Designing a minibinder against a Frankiaceae DUF4326 domain-containing protein

The target, a DUF4326 domain-containing protein: MGAGETAVVRLPGLYQPYGPLLRHLRAAGLLVRIGRGTPWGNPYRLRPGASVDERAEVIAAYERDLLARPDLLARLPELRGRALGCWCAPLPCHGDVLARLANVAGQAGS

The starting 86-residue minibinder: SGVSAAERREIIRDVKQSFREGGFASEADAKRMAREFIRLYKRLLRGTSDPRARSIYTIIINGNEFWIRDPERFLATPDGEVDANQ

In silico complex, binder last:
Amino acid sequence: MGAGETAVVRLPGLYQPYGPLLRHLRAAGLLVRIGRGTPWGNPYRLRPGASVDERAEVIAAYERDLLARPDLLARLPELRGRALGCWCAPLPCHGDVLARLANVAGQAGS
Amino acid sequence: SGVSAAERREIIRDVKQSFREGGFASEADAKRMAREFIRLYKRLLRGTSDPRARSIYTIIINGNEFWIRDPERFLATPDGEVDANQ
């Protein structure tokens, strides 16, 4: 489909080679941090070395929690066209949930 | 528009600095990363109708495309003239 979307961007890329550019996006309001300490943060923890299945369960729990938060759901369209900064990329993470749901929310699906 | 000439120069400077300081193993690796960056910013561009955001993403895309075509020339071109060399 390729329609206008948001995408998860790995925050470690801020160190090399794309650090200056990601900082520029943040200053311009085009980088949304989604880690702990933000409204988008994932409260469900993964142990180091967690299996693929354990990671999937945490992500599913995050999605269920998000779907029960109408205040956050109403804000999902704000994420479209902005990069979502996450420390966990390219591993699957809660940012994938946010990106997917923001894209659906931005399509007037009435 | 919504992006000043000064801001455009800053964005191009940041793109250049990413390639100057990137620590890539080879030019081919750097070009591979530039193509991934272009794909990322094209997705973001499609996600917004805000003219300022669209201008910023377009500048970044064009800069990475210019670098891929001719890295040495891109780095040598004054920051304010990069878009003129599309």

The site combines the target's P17 and Y18 loop, a helix bearing P20, L21, H24 and L25, and nearby V9, L30 and G81 to A83. Three binder helices cover it. Below, target residues are labelled as such, and all others are the binder's. Every structure, gain and loss described here is a computational estimate rather than a measurement.

1. L44M alters a leucine in the second helix that rests against target R82 and A83. For binding, is this an upgrade or a downgrade? Prediction: a downgrade. No reliable bound arrangement emerges. Flexible methionine may fill this spot less well than branched leucine.

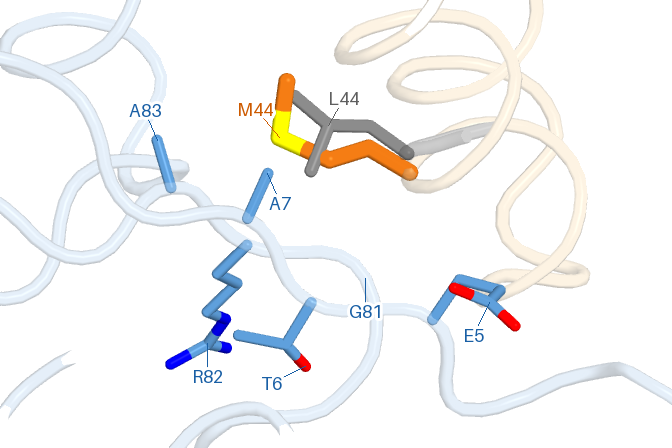
L44M near target G81, R82 and A83, with the old side chain gray, the new one orange and target residues blue. Here and below, any dashes link polar atoms that lie close in one sampled model; only those that persist from model to model count as bonds in the text.

2. Y41G removes a second-helix ring that touches target L21 and L25. Could you tell me whether affinity improves? Prediction: yes, it improves. Glycine makes no lasting target contact, while E21 now meets target P20. Removing bulk may let the helices settle more comfortably. Y41G is carried forward.

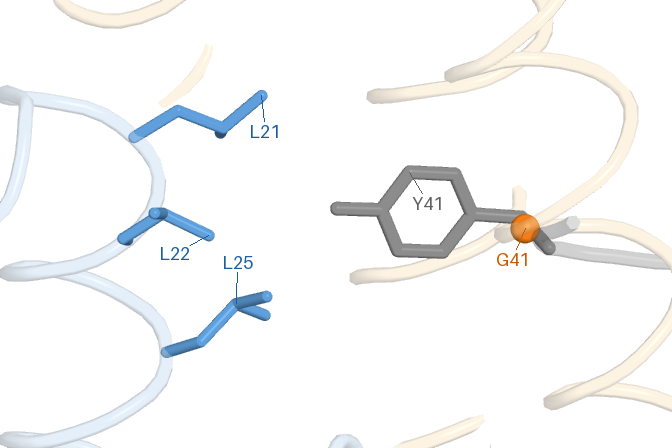
Y41G beside target L21, L22 and L25.

3. R52L+Y57A changes the third helix, where R52 grazes target A28, and Y57 touches target L30 and hydrogen-bonds to the target's G81 backbone. Will the target be bound less tightly than by the best design so far? Prediction: yes, far less tightly. The binder cannot be placed with confidence. Losing tyrosine's packing and bond is a plausible cause, though neither mutation is tested alone.

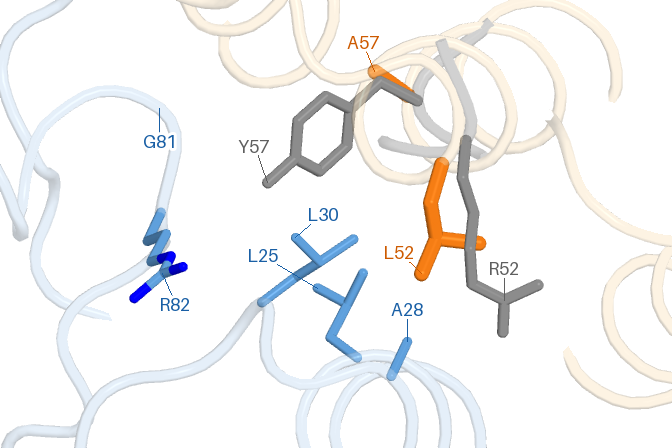
R52L+Y57A laid onto the earlier design's pose, near target A28, L30 and G81.

4. G47A+T77S changes a second-helix glycine that brushes target G4, R80 and G81, and a loop threonine without stable target contact. What happens to complex formation? Prediction: it is strongly disfavoured. A47 meets target G4 and E5, S77 stays unengaged, and R43 loses target A7. Even a methyl group at 47 may disturb the fit, but T77S could contribute.

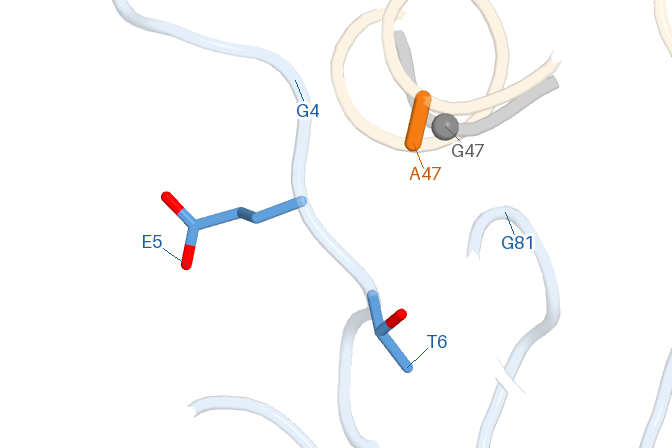
G47A beside target G4, E5 and G81.

5. F37V+G47L shrinks a second-helix ring lying against target L21 and enlarges that same glycine. Is this an upgrade or a downgrade for binding? Prediction: a large downgrade. No dependable model of the complex results. Lost packing at 37, crowding at 47, or both could be responsible.

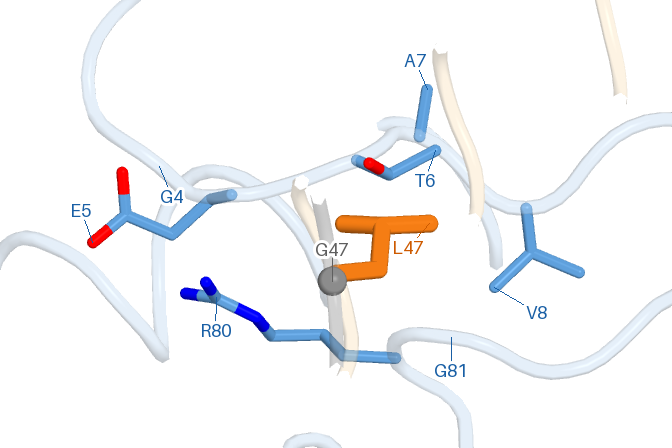
G47L laid onto the earlier design's pose, near target G4, R80 and G81.

6. D14A+L44I replaces a first-helix aspartate that touches target P20 and L21 and hydrogen-bonds to target H24, plus the leucine covering target G81 to A83. Does affinity improve? Prediction: no, it drops. A14 keeps the packing without the bond, I44 misses target R82, and Y57 loses its backbone bond. Either mutation might account for the drop.

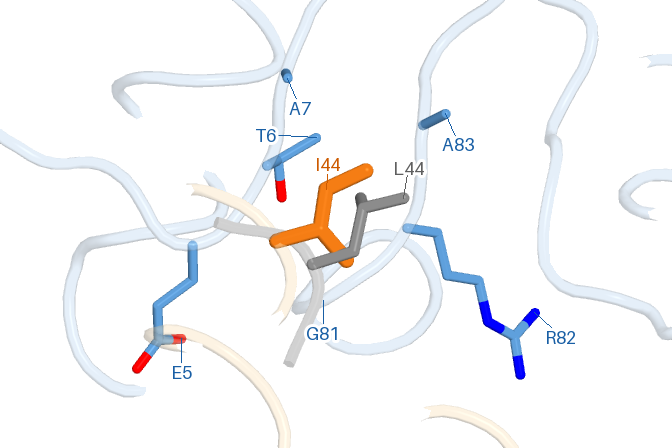
L44I beside target G81, R82 and A83.

7. I60M changes a third-helix residue touching target L21. Will the target be bound less tightly? Prediction: no, more tightly. M60 keeps that contact, while S18 and F19 gain packing against target Y18, and F24 against target P17. An unbranched side chain may help the whole binder seat itself. The best design so far becomes Y41G+I60M.

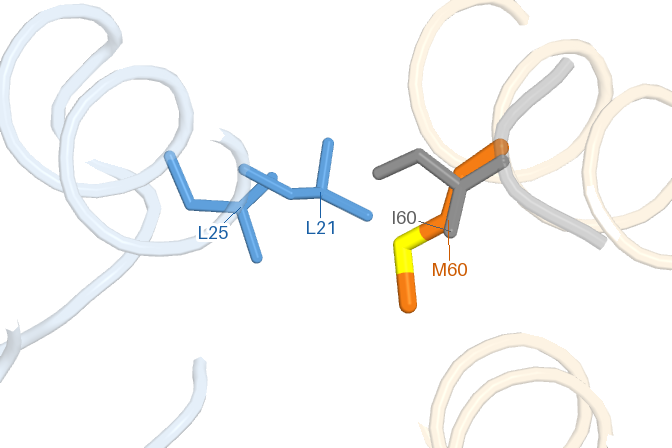
I60M beside target L21 and L25.

8. M33Q+L40Y changes two second-helix residues, which touch target Y18 and V9 respectively. How does complex formation respond? Prediction: it is disfavoured. Q33 only skims target P17 and Y18, and Y40 still meets target V9. Thinner packing at 33 or extra bulk at 40 could be the cost.

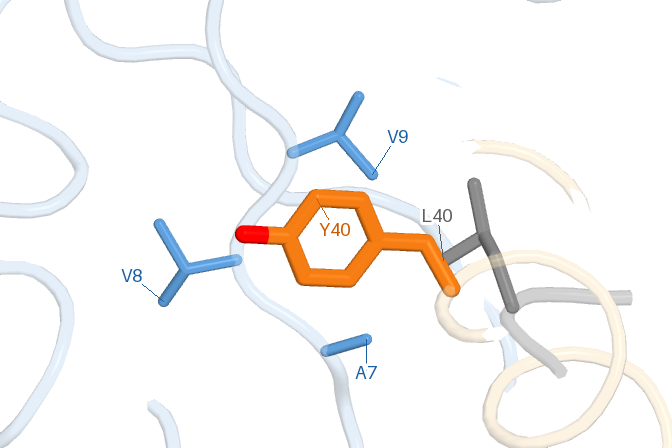
L40Y beside target A7, V8 and V9.

9. M33Q alone replaces the methionine lying against target Y18. Is it an upgrade or a downgrade for binding? Prediction: a downgrade. Glutamine again hardly reaches the target, and S18 loses a hydrogen bond to the target's L21 backbone. In this setting, a polar amide seems a poor substitute for methionine's hydrophobic contact.

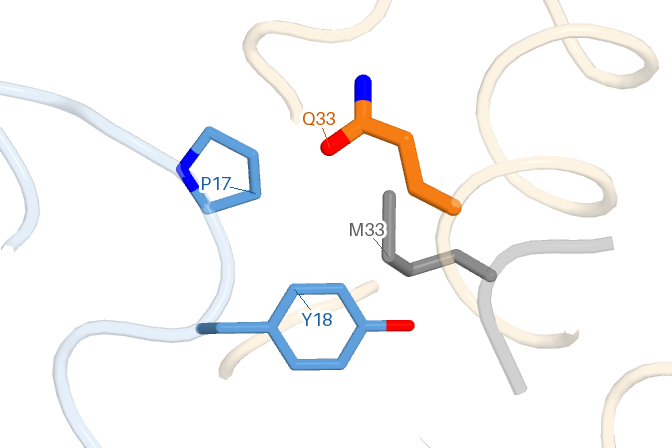
M33Q beside target P17 and Y18.

10. T48H enlarges a loop residue that just reaches target G81. Could you say whether affinity improves? Prediction: no, it drops. H48 touches target A3, G4 and G81 and bonds to the target's A3 backbone, while L44 loses target G81. Contacts with the target's possibly mobile N-terminus may be worth little.

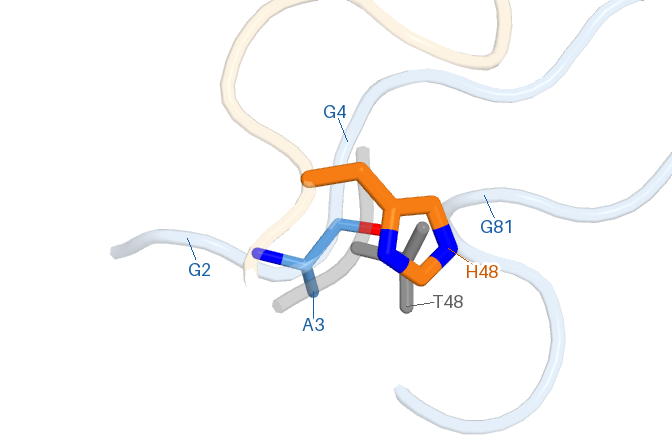
T48H beside target A3, G4 and G81.

11. E7K reverses the charge of a first-helix glutamate that touches and hydrogen-bonds to target H24. Will the target be held less tightly? Prediction: yes, far less tightly. Lysine touches the histidine without bonding, and F19, F24 and N64 lose target Y18. The histidine probably prefers a hydrogen-bond acceptor here, which lysine is not.

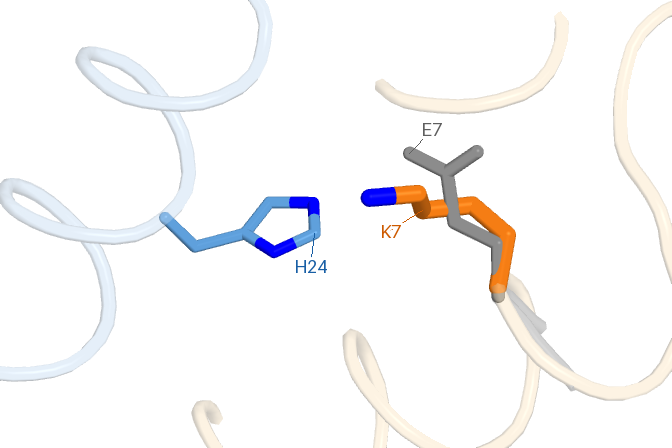
E7K beside target H24.

12. S18N+M33Q changes two residues touching target Y18; S18, in the first helix, also bonds to the target's L21 backbone. What do you expect for complex formation? Prediction: it is favoured. N18 bonds to the target's Y18 backbone and touches target P20, while Q33 meets target P17. Since M33Q alone hurts this same design, S18N appears decisive, perhaps through its longer reach, although the two may cooperate. Both join the best design so far.

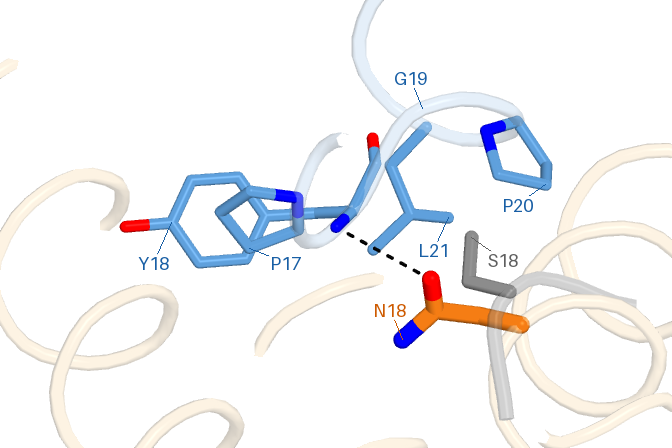
S18N beside target Y18, P20 and L21.

13. E7T shortens the glutamate bonded to target H24. For binding, is that an upgrade or a downgrade? Prediction: a downgrade. Threonine holds no persistent target contact and is probably too short to reach the histidine.

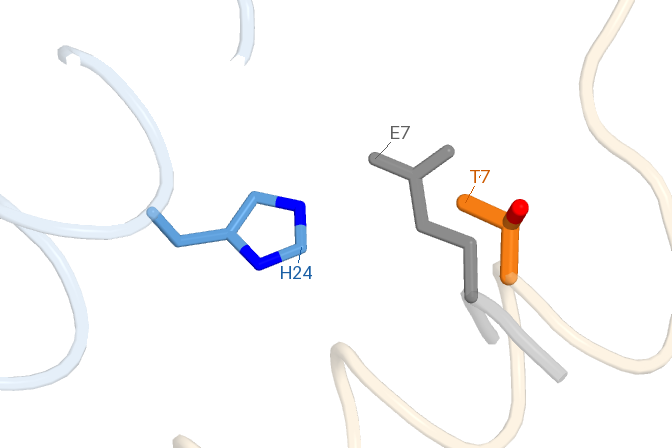
E7T beside target H24.

14. L40Y alone puts a ring in place of the leucine against target V9. Does affinity improve? Prediction: no, it drops. Y40 keeps the contact, and R46 gains a salt bridge to target E5, so the contacts do not explain the loss.

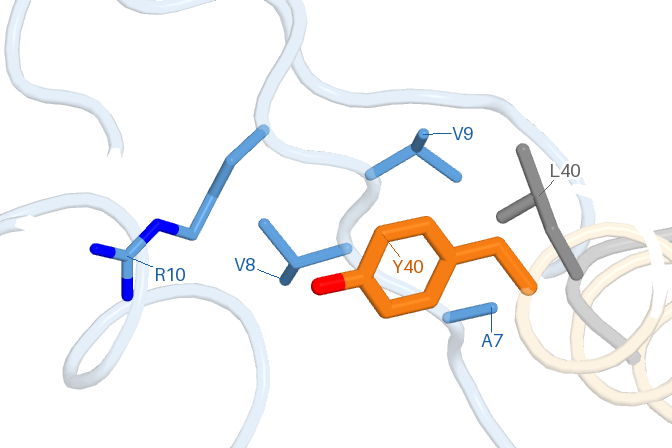
L40Y beside target A7, V9 and R10.

15. K42R swaps a second-helix lysine that has no regular target partner. Will the target be bound less tightly? Prediction: yes, less tightly. Arginine keeps the charge and also stays unengaged, while Q33 gains target Y18. The contacts offer no clear reason.

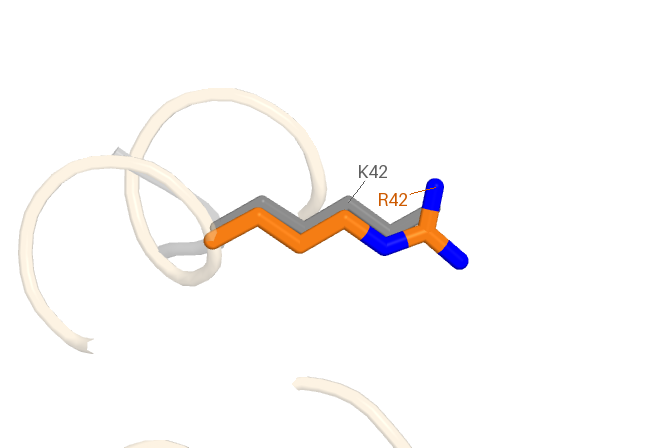
K42R, with no target residue close enough to draw.

16. D14L+L40Y replaces the aspartate that touches target P20 and bonds to target H24, and the leucine against target V9. What happens to complex formation? Prediction: it is disfavoured. L14 touches target L21 and H24 without bonding, and Y40 shifts to target A7. The missing bond may matter, but L40Y already hurts alone.

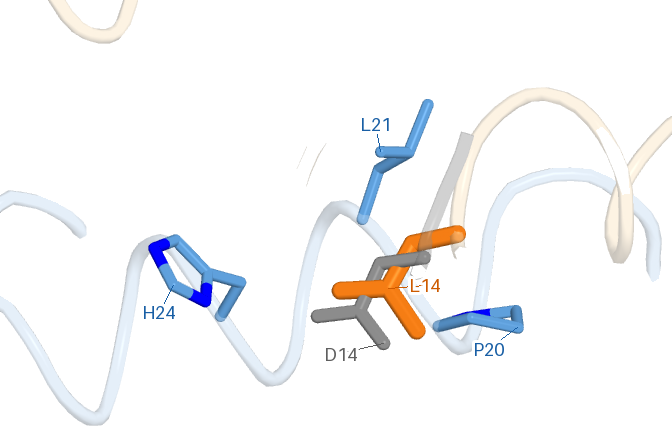
D14L beside target P20, L21 and H24.

17. F37Y+L44Q adds polarity where F37 meets target Y18 and L21, and L44 covers target G81 to A83. Is this an upgrade or a downgrade for binding? Prediction: a large downgrade. The binder shifts, with Y37 touching target L21 and L22, and Q44 trading its packing for a bond to the target's G81 backbone. These spots likely prefer nonpolar groups, though the two effects cannot be separated.

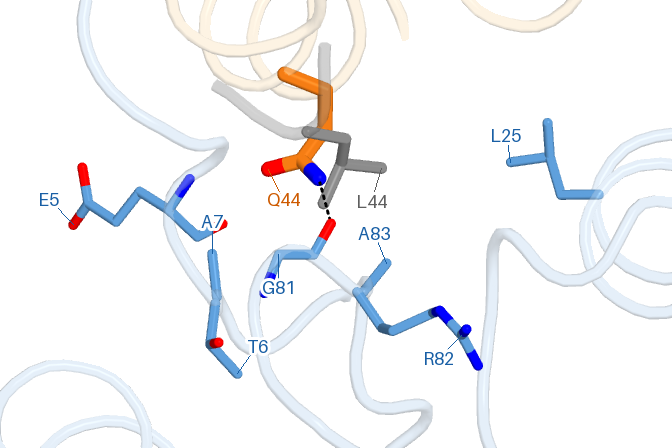
L44Q beside target G81, R82 and A83.

The best design overall is Y41G+I60M+S18N+M33Q, from trial 12, which is predicted to bind far better than the start.

Its sequence: SGVSAAERREIIRDVKQNFREGGFASEADAKRQAREFIRLGKRLLRGTSDPRARSIYTIMINGNEFWIRDPERFLATPDGEVDANQ

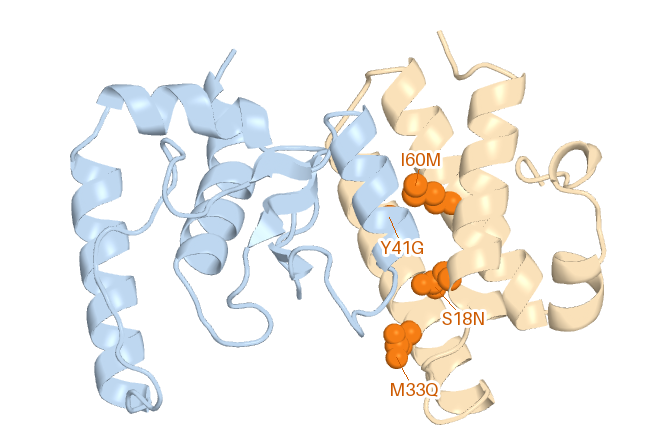
The final complex, with the target pale blue, the binder pale orange and side chains that differ from the start as orange spheres.

The predictions favour a hydrophobic centre: V15, F37 and flexible M60 around target L21, leucine at 40 against target V9, and leucine at 44 over target G81 to A83. A53, I56 and Y57 cover target L30, and glycine is preferred to tyrosine at 41.

Around that centre, they favour well-placed hydrogen bonds: acidic E7 and D14 to target H24, N18 to the target's Y18 backbone, and Y57 to its G81 backbone. Glutamine at 33 is favoured only alongside N18.

They argue against lysine or threonine at 7, tyrosine at 40, arginine at 42, methionine at 44 and histidine at 48. Other replacements of L44, and changes to D14, F37, G47 or Y57, also look risky, though that evidence comes only from paired mutations.